Reading a minibinder's interface with RimM, swap by swap

How does a small protein grip a surface where oily side chains sit among charged ones and exposed stretches of backbone? It has to cover the nonpolar parts while offering partners to the polar groups it takes away from water. That is the problem posed by this site on the bacterial ribosome maturation factor RimM.

The target sequence is: MSNRFRNSPSHDLLHVATLGRTVGLKGDMKLNLSTDFPEQFIPNATFTLDNGKEVTLSSYNPDRELVHLKGIDTPEAAKALTNAKLFTTFEATRERCNLGEGEFFWFDLLGSKVVEGESVLGKVQEIERIGPLDYLLVATDPSLVSKGMAATFLIPYIDRFVLGTDATAKVITVEGGLDLLEAS

The starting binder, 65 residues long, is: QFLLDPDNEPRSQFGRVSLEGRSPEQAELMSELFDELEGDKEGLRELRQEIREIVDERRRRRRQQ

A model of the two together, with the target as the first chain:
């Protein structure tokens, strides 16, 4: 598990939206998205507020960017939630959000073992998006670091270097990765 | 400056990753660049150092606060 979430609670929580100002008389609120996956905002979906309480969505109108939460039926109740953040879990994300062919959730690649042939080059520490590409930031295997190689290195996540990704087994198979490490 | 650093991504790191990157055309151009640098260890090192400096600067900004 990466240290990417050390500024959040110790849970595997993902910030997906922030509740905005109240709209209308029935408790509707603006929903300001922080996710690439708006499809998860469906009736009866549950989310966690930044105070740990759970809320349940009753409706979402994406054209108006409005949400209604169960039990929040007046402007006064809704105003108490202005600027509250909504979080979800990795598990809920896998269940509710769609990936196309060859796509992975970013968090499912963290900690993947990076292998080239029979060699372990390291483990994915983070993913960095730079210009047109995503890069694996790999923490170099300790046996290679002890031989004087760099502590971390970057592998562009493209077919040129990545032969395969097994997100279930947490293994990414590469070629040319040792050359990238040695050029570091 | 933590709240003003767009690269401090506990709020913005929820996304998808693919081998086609942000654009299949640009991913292919980058693949061709890396092919041209095959065997050119100095050229590869220079490109890698440029990319690494971007990553290191982002990581420094995330930790300055």
């Amino acid at each position: 598990m990466s240290n990417r979430f050390r500024n959040s609670p110790s849970h595997d929580l993902l910030h997906v939206a922030t509740l905005g100002r109240t709209v209308g008389l029935k408790g509707d609120m603006k929903l300001n998205l922080s996710t690439d996956f708006p499809e998860q905002f469906i009736p009866n979906a549950t989310f966690t507020l930044d105070n740990g309480k759970e809320v349940t969505l009753s409706s979402y109108n994406p054209d108006r960017e409005l949400v209604h939460l169960k039990g929040i039926d007046t402007p006064e109740a809704a105003k108490a939630l202005t600027n509250a953040k909504l979080f979800t879990t990795f598990e809920a994300t896998r269940e509710r959000c769609n990936l196309g062919e060859g796509e992975f959730f970013w968090f499912d690649l963290l900690g993947s073992k990076v292998v080239e042939g029979e060699s372990v080059l390291g483990k994915v520490q983070e993913i960095e998006r730079i210009g047109p590409l995503d890069y694996l930031l790999v923490a170099t295997d300790p046996s290679l670091v002890s031989k004087g190689m760099a502590a971390t290195f970057l592998i562009p996540y493209i077919d040129r270097f990545v032969l395969g990704t097994d997100a279930t087994a947490k293994v990414i198979t590469v070629e040319g990765g040792l050359d990238l490490l040695e050029a570091s | 400056q933590f709240l003003l650093d767009p690269d401090n991504e506990p709020r913005s790191q929820f996304g998808r990753v693919s081998l086609e990157g942000r654009s299949p055309e640009q991913a292919e151009l980058m693949s061709e660049l890396f092919d041209e640098l095959e065997g050119d260890k100095e050229g590869l090192r220079e490109l890698r150092q440029e990319i690494r400096e971007i990553v290191d600067e982002r990581r420094r900004r995330r930790r300055q606060q």

Every structure and binding outcome here comes from computation, and none from experiment.

The binder begins with a long loop that runs past target Phe104, Trp106 and Tyr157. Its first helix lies against target Leu133, Pro156 and Phe161, and its second stretches from target Ala183 to Glu128. Each mutant is made from the current lead, the best design so far, and compared with it.

Binder Arg58, in the second helix, hydrogen-bonds to the backbone of target Arg129. Does R58Q raise predicted binding? It does, and this mutant becomes the current lead. Gln58 only grazes target Arg129 and Ile130. Elsewhere, binder Arg22 gains a salt bridge with target Asp134 and hydrogen bonds to the nearby backbone, while binder Glu38 loses its bridge to target Arg160. Removing a positive charge beside Arg129 may help the region settle.

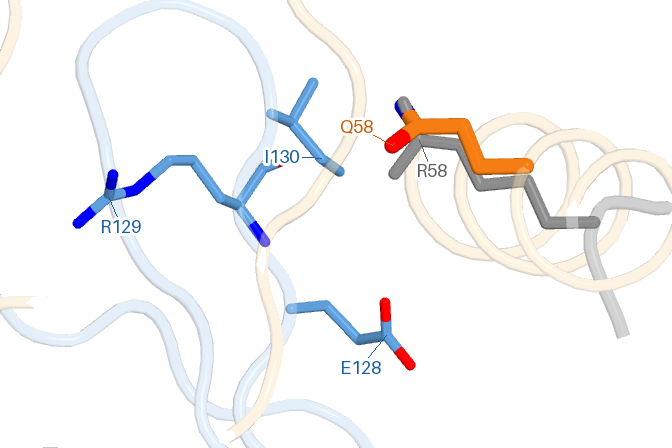
R58Q is shown with the old side chain in gray, the new one in orange, and target Glu128, Arg129 and Ile130 in blue. Only one of the repeated predictions is pictured each time, with dashes for its possible hydrogen bonds; only those that persist from model to model count as bonds in the text.

Leu19, in the binder's loop, rests against target Tyr157, Ile158 and Val162. What verdict describes the predicted consequence of L19V for binding? Decline. Val19 keeps those neighbors and adds target Asp159, so the local contacts do not explain the drop. Perhaps its shorter nonpolar reach fills the patch less snugly.

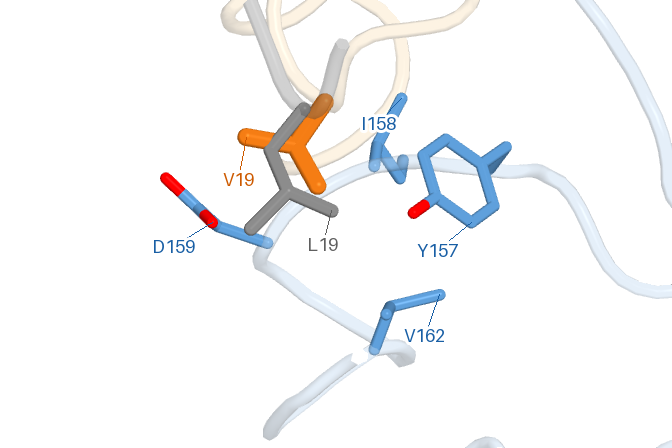
L19V is shown beside target Tyr157, Ile158, Asp159 and Val162.

Binder Arg22, also in the loop, pairs with target Asp134 and hydrogen-bonds to the backbone of target Gly131, Pro132 and Leu133, while binder Gln58 brushes target Arg129 and Ile130. Does R22Q/Q58F sacrifice modelled binding strength? Yes, a great deal. Gln22 hydrogen-bonds to Asp134 and lies against target Tyr157 and Ile158, and Phe58 rests on Ile130. Losing arginine's charge and its hold on the target loop is a plausible cause, though the two swaps cannot be separated.

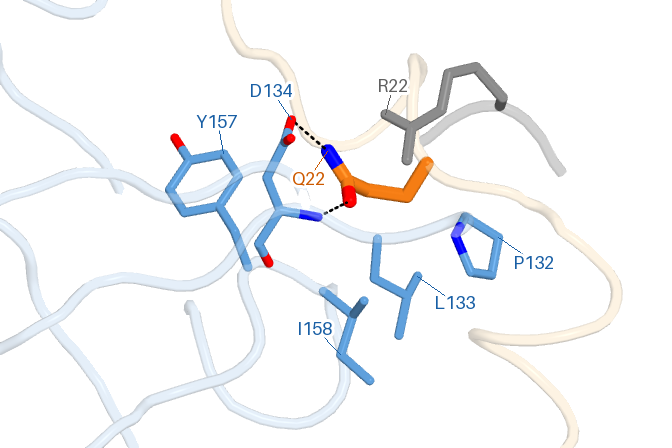
R22Q is shown with target Pro132, Leu133, Asp134, Tyr157 and Ile158, the old binder laid onto the new pose.

Gln13 in the binder's loop skims target Trp106, and Gln26 in its first helix leans on target Pro132. How does Q13R/Q26A affect computed affinity? Affinity increases, and both swaps join the current lead. Arg13 forms a salt bridge with target Glu126, and Ala26 sits against target Leu133 as well as Pro132. The gain could come from the charge pair, from a small nonpolar group fitting a nonpolar spot, or from both.

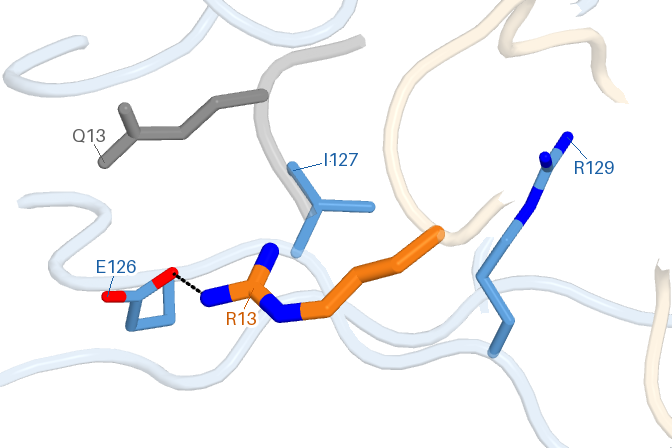
Q13R is shown with target Glu126, Ile127 and Arg129, the old binder laid onto the new pose.

Asp5, early in the binder's loop, has no lasting contact with the target. Does D5T raise predicted binding? It doesn't; binding is flat, and the swap is left behind. Thr5 makes a backbone-to-backbone hydrogen bond with target Gly131, but binder Pro10 and Ser12 lose contacts, which may cancel any benefit.

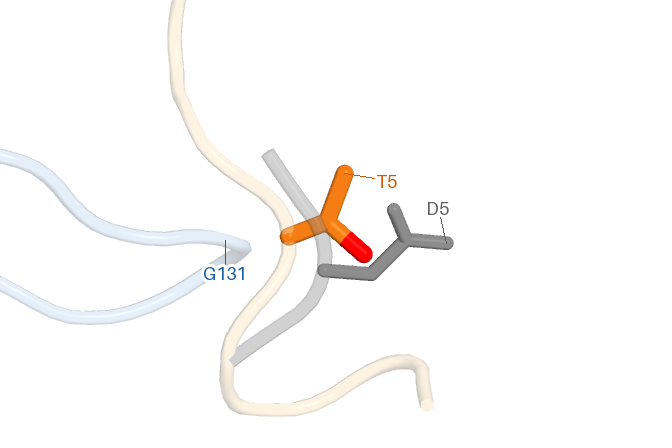
D5T is shown beside target Gly131.

Binder Leu19 nestles among target Tyr157, Ile158, Asp159 and Val162, and binder Arg62, late in the second helix, forms a salt bridge with target Glu128. What is the expected binding consequence of L19N/R62Y? Decline. Asn19 hydrogen-bonds to Asp159 but leaves the nonpolar neighbors, and Tyr62 finds no stable partner. Either the uncovered patch or the lost charge pair could be responsible.

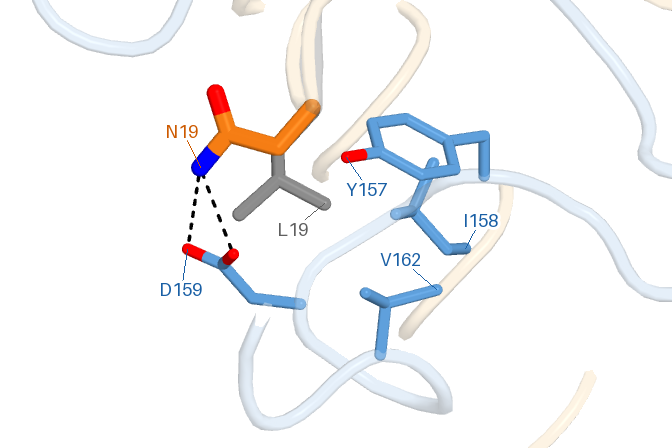
L19N is shown beside target Tyr157, Ile158, Asp159 and Val162.

Leu44, in the binder's second helix, touches target Ala183. Does L44P cost predicted binding strength? Yes, and the loss is large. Pro44 has no lasting target contact, and contacts shift even in the binder's long loop. Proline lacks the backbone hydrogen that helps hold a helix together, so the damage probably extends beyond the missing side-chain contact.

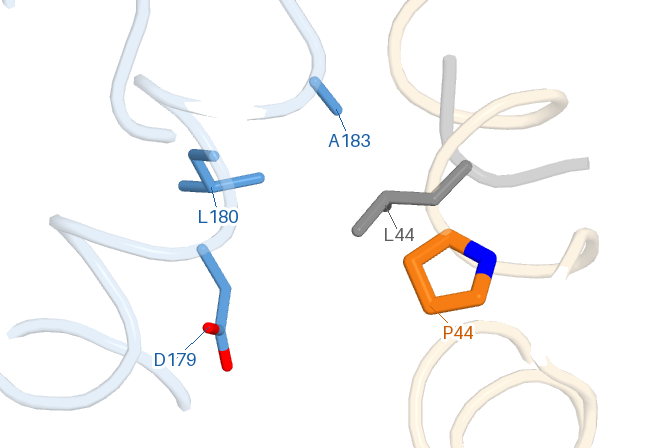
L44P is shown beside target Asp179, Leu180 and Ala183.

Phe34, in the binder's first helix, lies against target Pro156 and Phe161. What does F34L do to modelled affinity? Affinity decreases. Leu34 retains only Phe161, and binder Arg52 slips away from target Leu154. In this lead, the broad aromatic ring seems to supply coverage that the smaller leucine cannot.

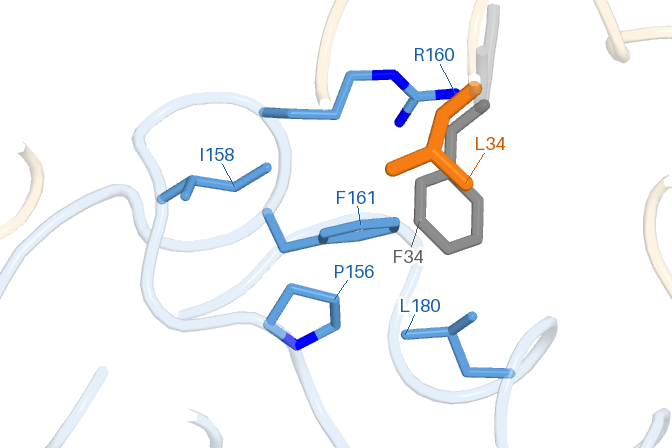
F34L is shown among target Pro156, Ile158, Arg160, Phe161 and Leu180.

Met30 in the binder's first helix covers target Leu133 and Ile158, while Arg45 in its second just reaches target Ala183. Does M30R/R45P raise predicted binding? It doesn't; it lowers it sharply. The mutant cannot be placed reliably on the target, so there are no new contacts to interpret. A charge against nonpolar residues and a proline within a helix are both reasonable suspects.

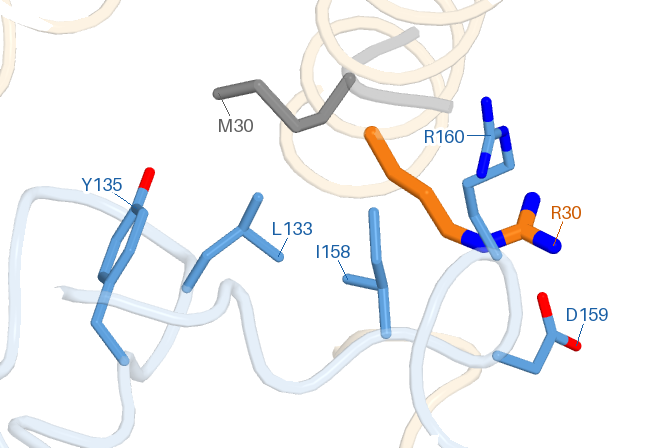
M30R is shown with target Leu133, Tyr135, Ile158, Asp159 and Arg160, the mutant laid onto the earlier design's pose.

In the binder's second helix, Arg48 hydrogen-bonds to the backbone of target Ala183 and touches target Ser184, while Arg59 pairs with target Glu128 and lies on target Leu137. Which word sums up the computed effect of R48M/R59Q on binding? Improvement, and both swaps enter the current lead. Met48 settles against target Leu154 and Leu180, Gln59 hydrogen-bonds to Glu128, and binder Arg13 gains a salt bridge with that same glutamate. Flexible, nonpolar methionine plausibly suits the leucines, although neither swap is tested alone.

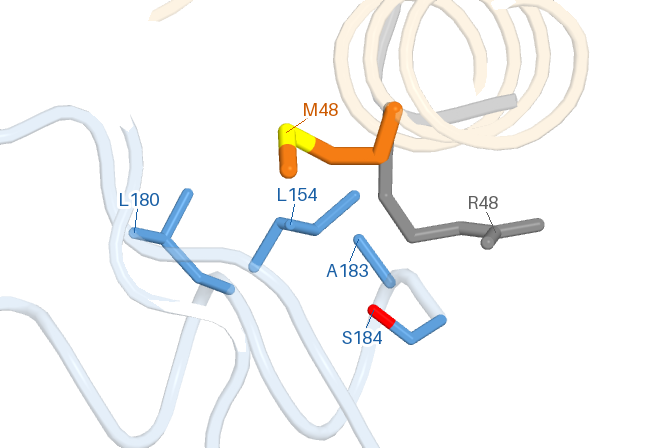
R48M is shown beside target Leu154, Leu180, Ala183 and Ser184.

In the binder's loop, Leu3 grazes target Ile130 and Pro132, and Arg13 bridges to target Glu126 and Glu128. Does L3F/R13N sacrifice expected binding strength? No, strength is preserved, and the current lead stays. Neither Phe3 nor Asn13 keeps a steady hold on the target. The Arg13 salt bridges may therefore be worth less than they appear, as often happens when water competes for charged groups.

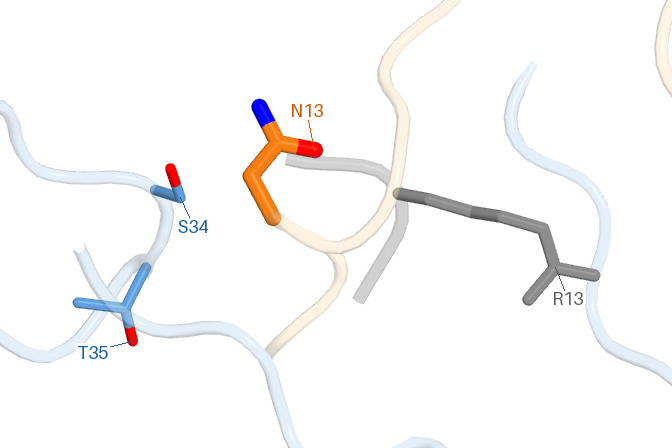
R13N is shown with target Ser34 and Thr35, the old binder laid onto the new pose.

Gly15, in the binder's loop, bonds backbone to backbone with target Trp106. How does G15E affect predicted affinity? It has no discernible effect and is not kept. Glu15 preserves that bond, touches target Phe37, and adds hydrogen bonds to target Thr35 and Asp36. Its negative charge sits near that of Asp36, however, and repulsion or lost contacts elsewhere in the loop may offset the additions.

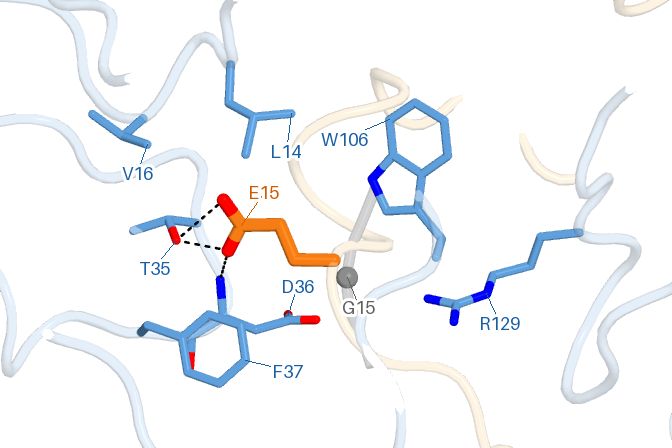
G15E is shown with target residues including Thr35, Asp36, Phe37 and Trp106.

Gly21 in the binder's loop skims target Pro132 and Leu133, and Ser31 in its first helix lightly meets target Ile158, Asp159 and Arg160. Does G21L/S31Y raise modelled binding? It doesn't; it lowers it. Both new side chains reach Ile158, and Tyr31 also lies along Arg160 and hydrogen-bonds to Asp159. These added contacts do not explain the decline. Extra bulk or the loss of glycine's flexibility may disturb the loop, where binder Phe14 leaves target Trp106.

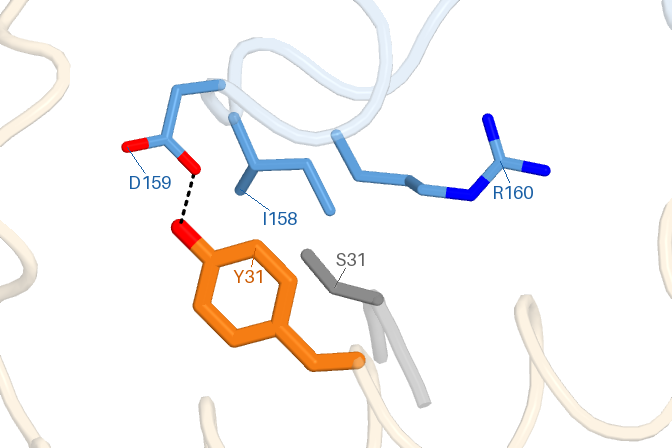
S31Y is shown beside target Ile158, Asp159 and Arg160.

Val55, in the binder's second helix, sits among target Glu128, Ile130 and Leu154. What change in binding is predicted for V55I? None. Ile55 meets the same residues, so its extra carbon apparently finds little more to cover, and valine stays.

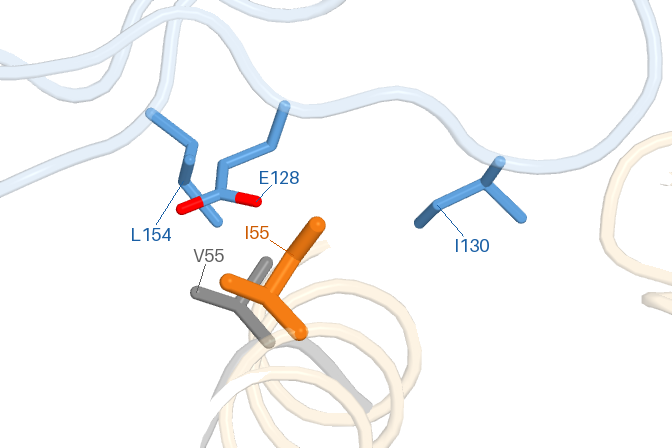
V55I is shown among target Glu128, Ile130 and Leu154.

Binder Leu19 still contacts target Tyr157, Ile158, Asp159 and Val162. Does L19Q give up computed binding strength? No, strength holds, though the current lead keeps leucine. Gln19 stays against the nonpolar residues while hydrogen-bonding to Asp159 and the backbone of Val162. Glutamine reaches farther than valine and has a longer nonpolar stem than asparagine, which may be why it can stand in here.

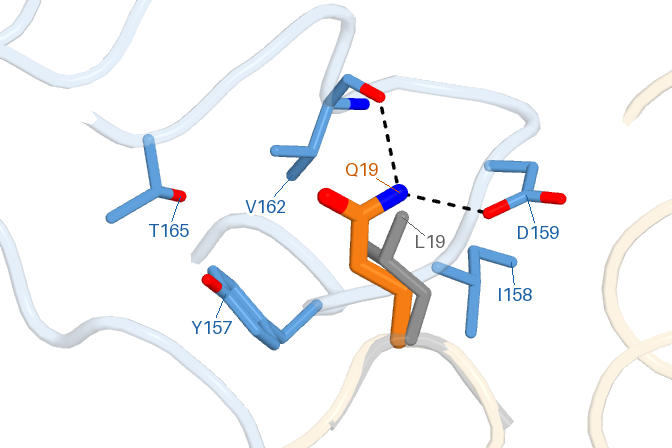
L19Q is shown beside target Tyr157, Ile158, Asp159, Val162 and Thr165.

Binder Phe34 now touches target Pro156, Arg160, Phe161 and Leu180. What does F34L do to predicted affinity in this lead? Nothing discernible, and phenylalanine stays. Leu34 again contacts only Phe161, yet the earlier penalty is absent. Binder Met48, which also covers Leu180, may make the ring less necessary. The same swap can fare differently once other positions change.

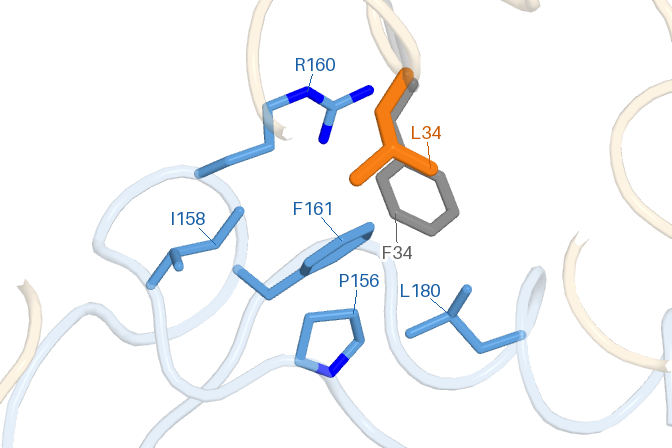
F34L is shown with target Pro156, Ile158, Arg160, Phe161 and Leu180.

Binder Gly15 holds the backbone of target Trp106, and binder Ser31 brushes target Ile158, Asp159 and Arg160. Does G15D/S31Q raise expected binding? It doesn't; binding is level, and neither swap is kept. Asp15 retains the backbone bond and hydrogen-bonds to target Thr35 and Asp36, while Gln31 engages serine's neighbors more fully and bonds to the backbone of Arg160. As with glutamate at position 15, like charge near Asp36 and losses elsewhere in the loop may balance the gains.

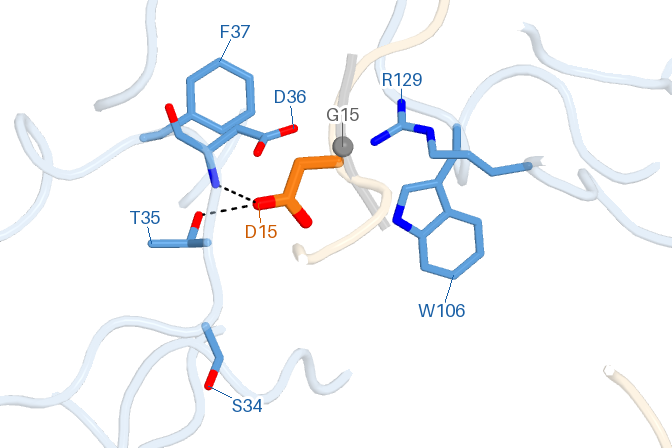
G15D is shown with target residues including Thr35, Asp36, Phe37 and Trp106.

The best design overall carries Q13R/Q26A/R48M/R58Q/R59Q. It is predicted to bind far better than the start, and its interface is modelled with confidence.

Its sequence is: QFLLDPDNEPRSRFGRVSLEGRSPEAAELMSELFDELEGDKEGLRELMQEIREIVDEQQRRRRQQ

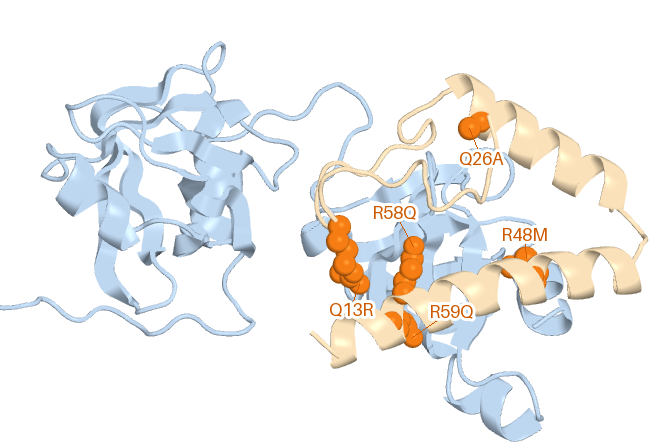
The whole final complex is shown with the target in pale blue, the binder in pale orange, and the side chains that differ from the start as orange spheres.

What, then, does RimM want from a binder? The predictions favor a loop whose backbone, at Gly15 and Val17, pairs with target Trp106 and Phe104. They favor leucine, or equally glutamine, at binder position 19 to cover target Tyr157, Ile158 and Val162. Binder Arg22 appears to anchor the loop at target Asp134, though it is only ever replaced alongside another swap.

Along the binder's helices, the favored design is nonpolar where the target is: Ala26 and Met30 at target Leu133, Phe34 at target Phe161, Leu44 at target Ala183, Met48 at target Leu154 and Leu180, and valine or isoleucine at position 55 by target Ile130. Neutral glutamine is preferred to arginine at position 58, beside target Arg129. Binder Asp35 and Glu38 complement target Arg160, and binder Gln59 and Arg62 meet target Glu128, while the salt bridges of binder Arg13 look dispensable.

The predictions argue against proline in the second helix and valine at binder position 19. Less certainly, because the evidence comes from paired swaps, they disfavor a charge at position 30 and bulky residues at 21 and 31 together. Extra hydrogen bonds are no guarantee of stronger predicted binding, especially when they bring an acidic side chain next to target Asp36.